Side-chain recognition between a minibinder and a GIY-YIG domain protein

The target was a GIY-YIG domain-containing protein from Sphingomonadales, and the sequence used may represent one domain of it.

Target sequence: MTGGHVYIMANRYRGTIYIGVTAHLPARIFQHRTGNGSDFCKRYGLNRLVYAEPHNDIRDAIAREKAMKKWNRAWKFRLIEEQNPDWIDLFDALND

Its site combined a helical surface of aromatic, polar and charged side chains with neighboring strand and loop residues and an acidic C-terminal tail. The binder was an 87-residue miniprotein with three helices.

Starting design: SIEKFIDKFEKNFKFFLKLVKKFLERVKRILEKIESDGGPTPETIELLKRAFRRLARQFVAFVLAVFLDEGPVRKLKKKLGGKDKKQ

Computed backbone of the complex, before any changes:
């Protein structure tokens, strides 16, 4: 059973967001930031990791991602802002 | 192709070098504090340990980013998502 994360990338405070799932969060964020991730993140410059949540089973992360994608914009922003009200980039803290 | 791999590696490596620069700047500030303190303290030793651990983990992330294939996760999402979409 492989663990994973659901995560949200952004370009700026309350900007364009991308919701994703991965088994290797630091490496995947690294890929997005270098233009080797999703075309969407590259096109809109989504270089900031603003949200991440772990799951012991990647299948649960996939189900969570699917549910979150159906939320309206306000609900997605509320989720981010509960723990990251300023939408700071979480990448460096991720590697602590 | 080899050209595609070299391009991917180079882009990730250039970003990792920026992280090394940040690391060196952080270590410099910690060393300046050690000098100002008249020697290392438990606090500044911990700051050094954190800086090195962060760089080590960022190096692993760099290596994995060059070789990571999201195909297995993407395939699993398609398999699970296809069933849900039809229902």
């Amino acid at each position: 059973m492989t663990g994973g994360h659901v995560y949200i990338m952004a370009n700026r405070y309350r900007g364009t967001i991308y919701i994703g799932v991965t088994a290797h969060l630091p490496a995947r964020i690294f890929q997005h930031r270098t233009g080797n991730g999703s075309d969407f993140c590259k096109r809109y410059g989504l270089n900031r990791l603003v949200y991440a949540e772990p799951h012991n089973d990647i299948r649960d992360a996939i189900a969570r991602e699917k549910a979150m994608k159906k939320w309206n914009r306000a609900w997605k922003f509320r989720l981010i802002e509960e723990q990251n009200p300023d939408w700071i980039d979480l990448f460096d803290a991720l590697n602590d | 192709s080899i050209e595609k791999f070299i391009d991917k590696f180079e882009k990730n490596f250039k970003f990792f070098l920026k992280l090394v620069k940040k690391f060196l700047e952080r270590v410099k500030r910690i060393l300046e504090k050690i000098e100002s303190d008249g020697g290392p303290t438990p606090e500044t030793i911990e700051l050094l340990k954190r800086a090195f651990r962060r760089l080590a983990r960022q190096f692993v992330a760099f290596v994995l980013a060059v070789f990571l294939d999201e195909g297995p996760v993407r395939k699993l999402k398609k398999k699970l998502g296809g069933k849900d979409k039809k229902q």

All structures and binding outcomes described here were predicted by computation, not measured.

In the starting model, binder helices 1 and 2 met around target F30, and helix 2 also reached D92, N95 and D96 in the target's tail. Binder helix 3 lay across target I62. Each trial altered the best design so far and was compared with it.

Trial 1 made the substitution A65→F in binder helix 2, where alanine rested against target A27 and F30 and formed a backbone hydrogen bond to Q31. The variant was predicted to bind much more weakly and was dropped. No reliable bound arrangement emerged, probably because a phenyl ring could not fit where the two helices approached so closely.

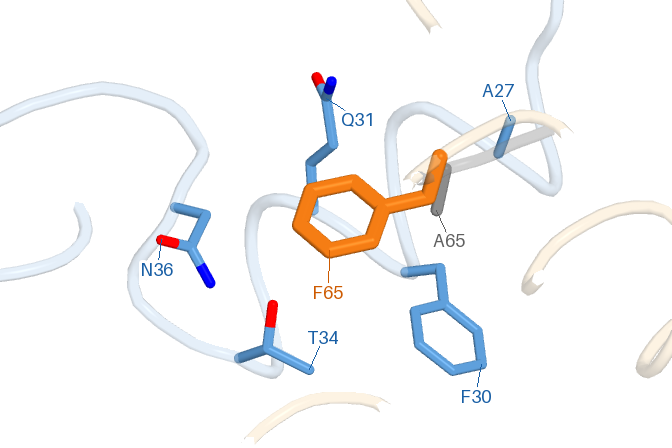
Binder A65→F beside target A27, F30 and Q31, with the old side chain in gray, the new one in orange and target residues in blue. Only one of the repeated predictions is pictured each time, with dashes for its possible hydrogen bonds; some don't hold up in repeat predictions, and the text doesn't count them.

Trial 2 tested R54→H, also in helix 2. The arginine touched target D92 and N95 and formed a salt bridge with D96. The change was predicted to be harmless, but without a gain it was not kept. Histidine stayed against D92 and N95 and hydrogen-bonded to D96 and the N95 backbone, while binder L68 lost touch with target A27. The new hydrogen bonds may have made up for the salt bridge.

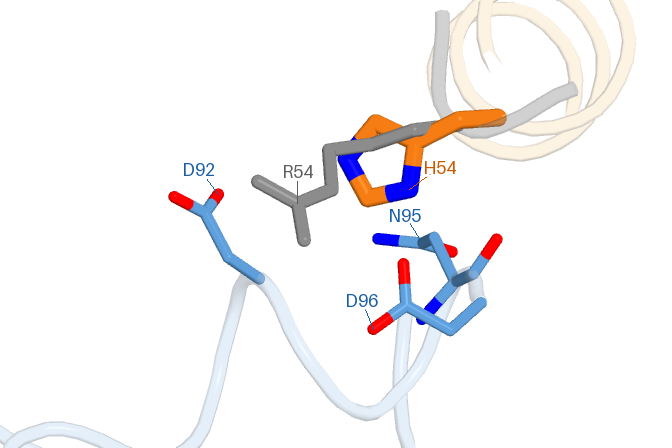
Binder R54→H with target D92, N95 and D96.

In trial 3, F15→R replaced a helix 1 ring that lay against target F30, R33, T34 and F91. This substitution was predicted to be harmful, and phenylalanine stayed. The complex could not be modelled with confidence, but arginine would plausibly sacrifice aromatic packing while bringing a positive charge near target R33.

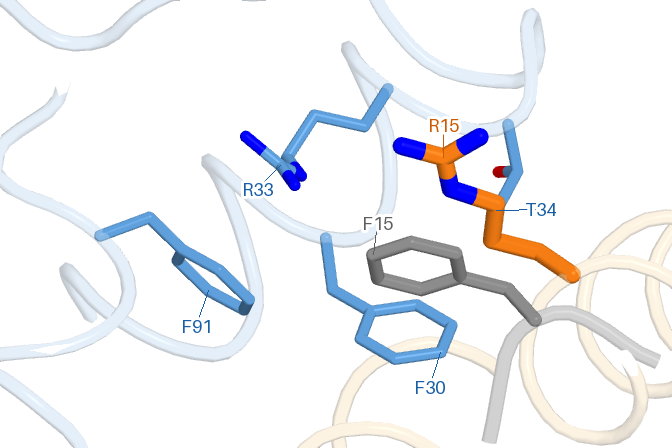
Binder F15→R among target F30, R33, T34 and F91.

Trial 4 combined F62→A, A65→D and L68→A. Binder F62 and A65 both touched target F30, while L68, in the loop after helix 2, contacted target H24, A27 and Q31. Predicted to bind far more weakly, the variant was discarded. It had no dependable placement on the target. Removing large nonpolar side chains and burying a carboxylate could each have been costly, and their effects were not separated.

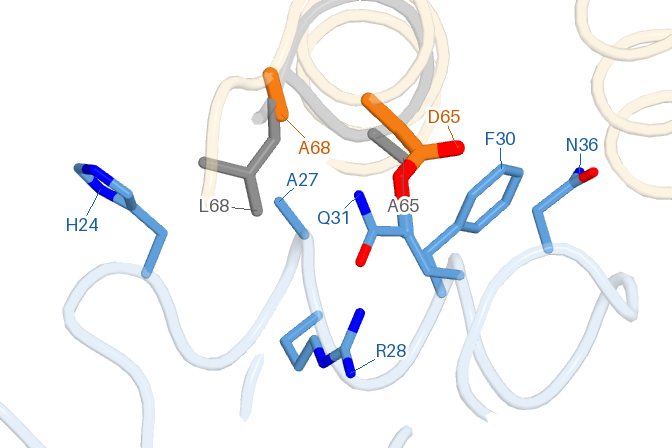
Binder A65→D and L68→A near target H24, A27, F30 and Q31.

Trial 5 paired R54→T, at the salt bridge to target D96, with K77→Y in helix 3. The lysine touched target V21 and I62, paired with E65 and sat near the similarly charged K69. Together the substitutions were predicted to be harmful, and neither was retained. Threonine hydrogen-bonded to target D96, and tyrosine to E65 and K69, but both salt bridges were gone and binder L68 had left target A27 and Q31. These losses may have outweighed the new hydrogen bonds.

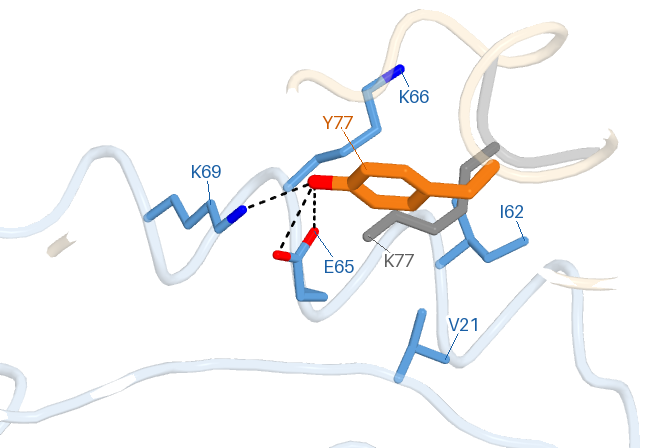
Binder K77→Y with target V21, I62, E65, K66 and K69.

Trial 6 introduced N12→A, F15→Q and A61→G. In helix 1, N12 touched target F30 and hydrogen-bonded to T34, a turn away from the binder's F15 ring. In helix 2, A61 touched target P26. The design was predicted to bind more weakly and was set aside. Glutamine reached target F30 and T34 but neither R33 nor F91, and the new alanine and glycine only grazed the surface. Thinner packing was a likely cause, and glycine may also have loosened its helix.

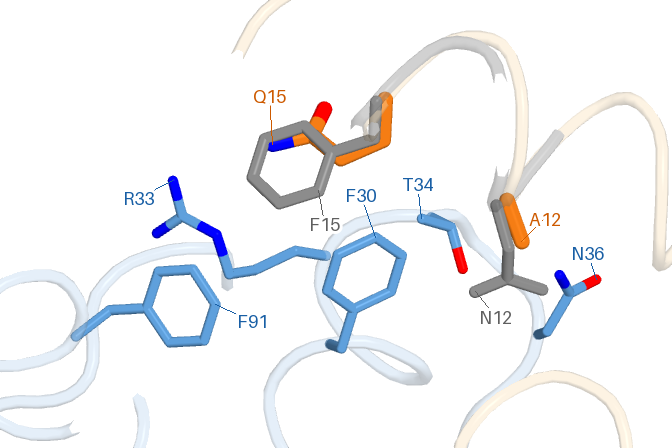
Binder F15→Q and N12→A near target F30, R33, T34, N36 and F91.

Trial 7 brought together R54→K at the target's tail, A65→L opposite target A27 and F30, and E70→W in a loop, where glutamate hydrogen-bonded to target T22 and leaned on R28. The combination was predicted to be very harmful and went no further. No trustworthy complex was obtained. Crowding at binder position 65 would agree with trial 1, although the other substitutions could have contributed.

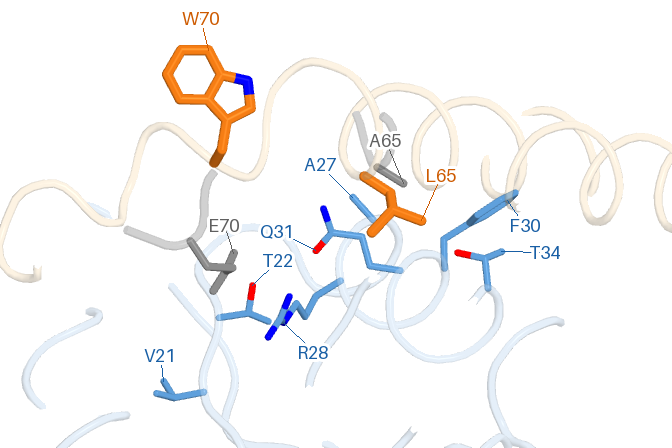
Binder A65→L and E70→W, overlaid on the earlier design's pose, near target T22, A27, R28 and F30.

Trial 8 changed only the loop glutamate beside target T22 and R28, through E70→P. The variant was predicted to bind about as tightly as before, so the starting design remained the best so far. Proline kept the R28 contact and gave up the hydrogen bond to T22, suggesting that this bond contributed little.

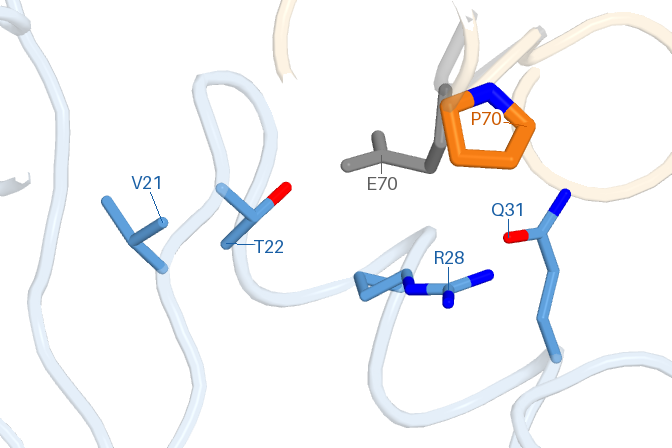
Binder E70→P with target V21, T22, R28 and Q31.

Trial 9 joined N12→A, next to target F30 and T34, with K86→D in the binder's C-terminal loop, where lysine had no lasting partner on the target. The pair was predicted to be helpful, and both substitutions were carried forward. Alanine still touched F30 but lacked the T34 hydrogen bond, aspartate made no persistent contact, and binder L19 slipped off F30. The contacts did not explain the gain. Alanine's preference for helices, or less positive charge in a lysine-rich loop, might have played a part.

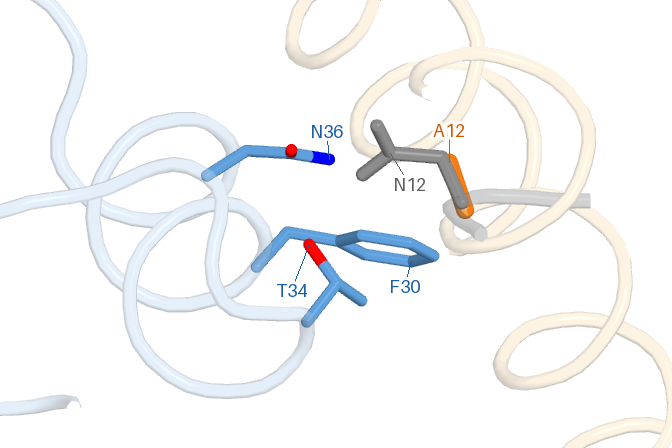
Binder N12→A beside target F30, T34 and N36.

Trial 10 made R54→L and F62→L in helix 2, replacing the arginine paired with target D96 and a ring lying on target F30. The resulting design was predicted to bind more weakly and was not adopted. Each leucine kept its predecessor's packing partners, but the D96 salt bridge vanished, as did one between binder K22 and target D92. Binder F15 also lost target F91. A nonpolar residue probably suited the acidic tail poorly, though the smaller side chain at position 62 may have shared the blame.

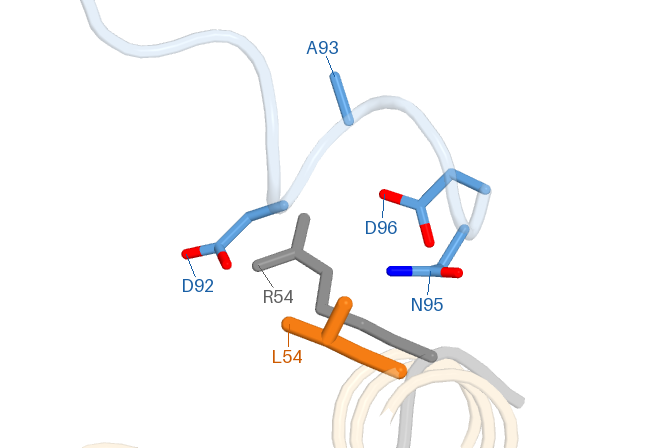
Binder R54→L with target D92, A93, N95 and D96.

In trial 11, A65→S added a hydroxyl to the small side chain facing target A27 and F30. This variant was predicted to bind more tightly and became the best design so far. Serine preserved both contacts and the backbone hydrogen bond to target Q31, so no new interaction accounted for the improvement. It was apparently small enough to fit, and its polarity may have suited the surroundings of Q31.

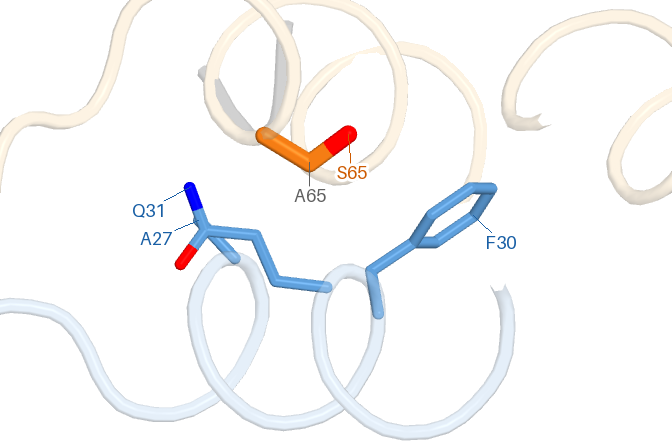
Binder A65→S beside target A27, F30 and Q31.

Trial 12 tested K85→D in the binder's C-terminal loop, where lysine only brushed target K69. The substitution was predicted to be harmless, and the best design so far stood unchanged. Aspartate found no stable partner, which may be why reversing the charge mattered little.

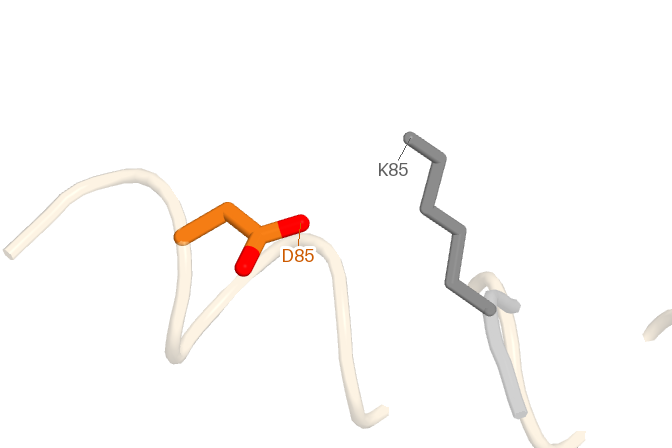
Binder K85→D, with the old binder overlaid on the new pose and no target residue near enough to draw.

Trial 13 combined V73→I in helix 3 with G82→V and K85→D in the following loop. The old residues made only glancing contacts: V73 with target V21 and I58, G82 with K66, and K85 with K69. The set was predicted to be helpful, and all three were kept. Isoleucine now rested on target T22, valine lay against I62 and K66, and aspartate formed a salt bridge with K69, while binder E70 lost its hydrogen bond to T22. Since K85→D alone had been neutral, the added nonpolar bulk may have helped directly or by holding the loop where the charges could pair.

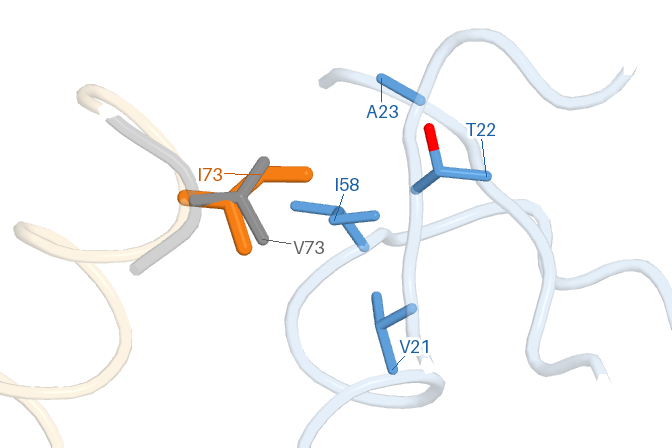
Binder V73→I near target V21, T22, A23 and I58.

Trial 14 made L19→N and K77→R. In the best design so far, L19 in helix 1 again touched target F30, and K77 touched target I62 and paired with E65. The variant was predicted to bind more weakly, so both residues stayed. Arginine reproduced lysine's contacts, whereas asparagine scarcely reached F30. Losing nonpolar cover there was the likelier cause, but the terminal loop also shifted, with binder V82 leaving target I62 and binder Q87 leaving target F40.

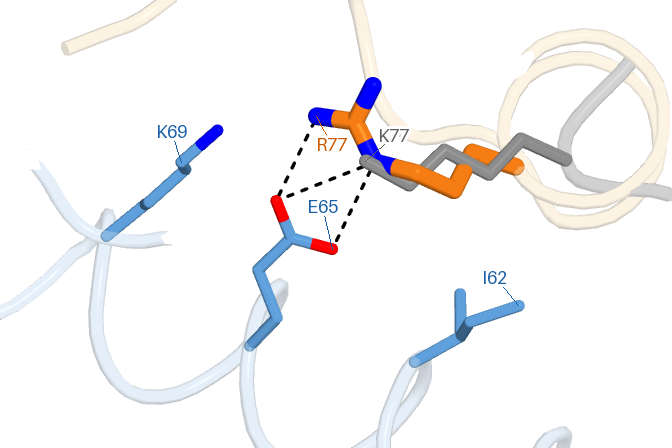
Binder K77→R with target I62, E65 and K69.

Trial 15 introduced F15→Y, L68→K and I73→F. Binder F15 contacted target F30, R33 and T34, L68 spanned target H24, A27, R28 and Q31, and I73 touched target T22. These substitutions were predicted to be strongly harmful and were rejected. Tyrosine traded packing on R33 for a hydrogen bond, and the new phenylalanine spread across target V21, T22, I58 and I62. Lysine held on to H24 alone. Stripping away leucine's packing and placing a positive charge near target R28 offered a plausible explanation, though no substitution was tested separately.

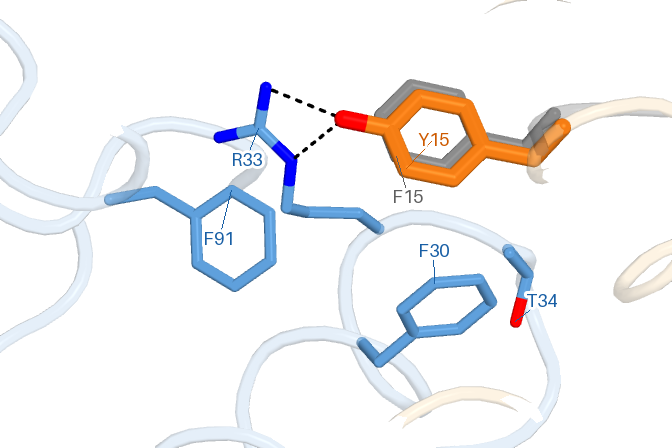
Binder F15→Y among target F30, R33, T34 and F91.

Trial 16 combined R54→K with the reversals S65→A and D86→K. Binder R54 paired with target D96, S65 faced target A27 and F30, and D86 by now touched target F40 and formed a salt bridge with R43. Taken together, the changes were predicted to be harmless, and none was carried forward. Lysine at position 54 formed salt bridges with target D92 and D96, alanine matched serine's contacts, and K86 came away from the target. Gains at the acidic tail may have offset the reversals, although binder K22 lost its own pairing with D92.

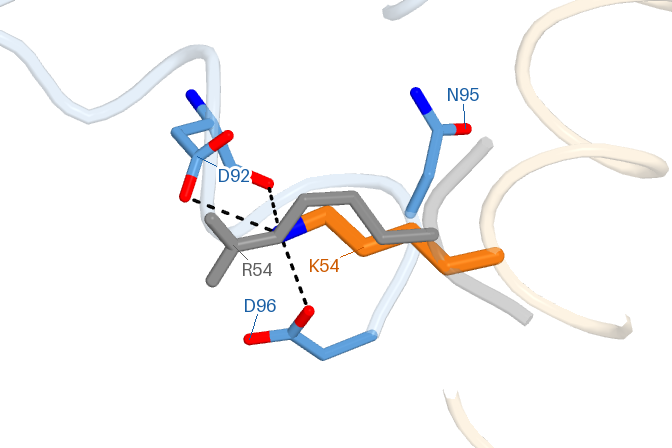
Binder R54→K with target D92, N95 and D96.

The best design overall came from trial 13. It carried N12→A, A65→S, V73→I, G82→V, K85→D and K86→D, and was predicted to bind much more tightly than the start, with a confidently modelled interface.

Final design: SIEKFIDKFEKAFKFFLKLVKKFLERVKRILEKIESDGGPTPETIELLKRAFRRLARQFVAFVLSVFLDEGPIRKLKKKLGVKDDDQ

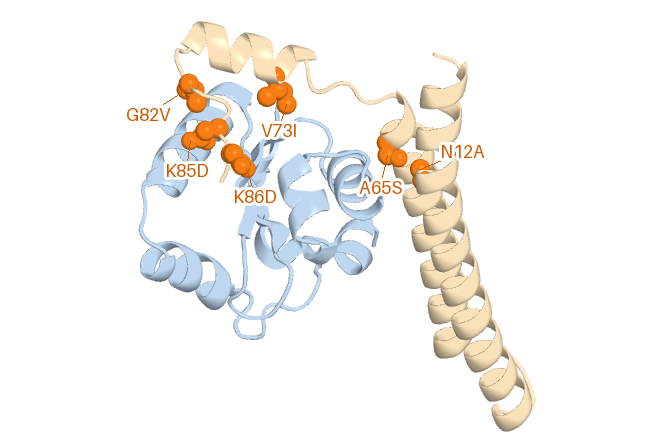
The final complex, with the target in pale blue, the binder in pale orange and side chains that differ from the start as orange spheres.

The predictions favored a binder that surrounded target F30 with nonpolar side chains, supplied by A12, F15, L19 and F62, with L68 covering the adjacent surface around target A27 and Q31. Polar or charged replacements at binder positions 15, 19 and 68 appeared only in designs predicted to bind more weakly, though only F15→R was tested alone. Position 65 called for a very small residue, with serine preferred to alanine in the direct comparison. Phenylalanine there was strongly disfavored, as were the combinations containing leucine or aspartate.

Around this core, the predictions favored arginine, histidine or probably lysine at binder position 54, facing the acidic tail, and a positive residue at 77 opposite target E65. As a group, branched nonpolar residues at 73 and 82 and acidic residues at 85 and 86, near target K69 and R43, were also favored, while position 70 tolerated proline. The changes to avoid were added bulk at position 65, thinner nonpolar cover around target F30 and, less certainly, threonine or leucine facing target D96.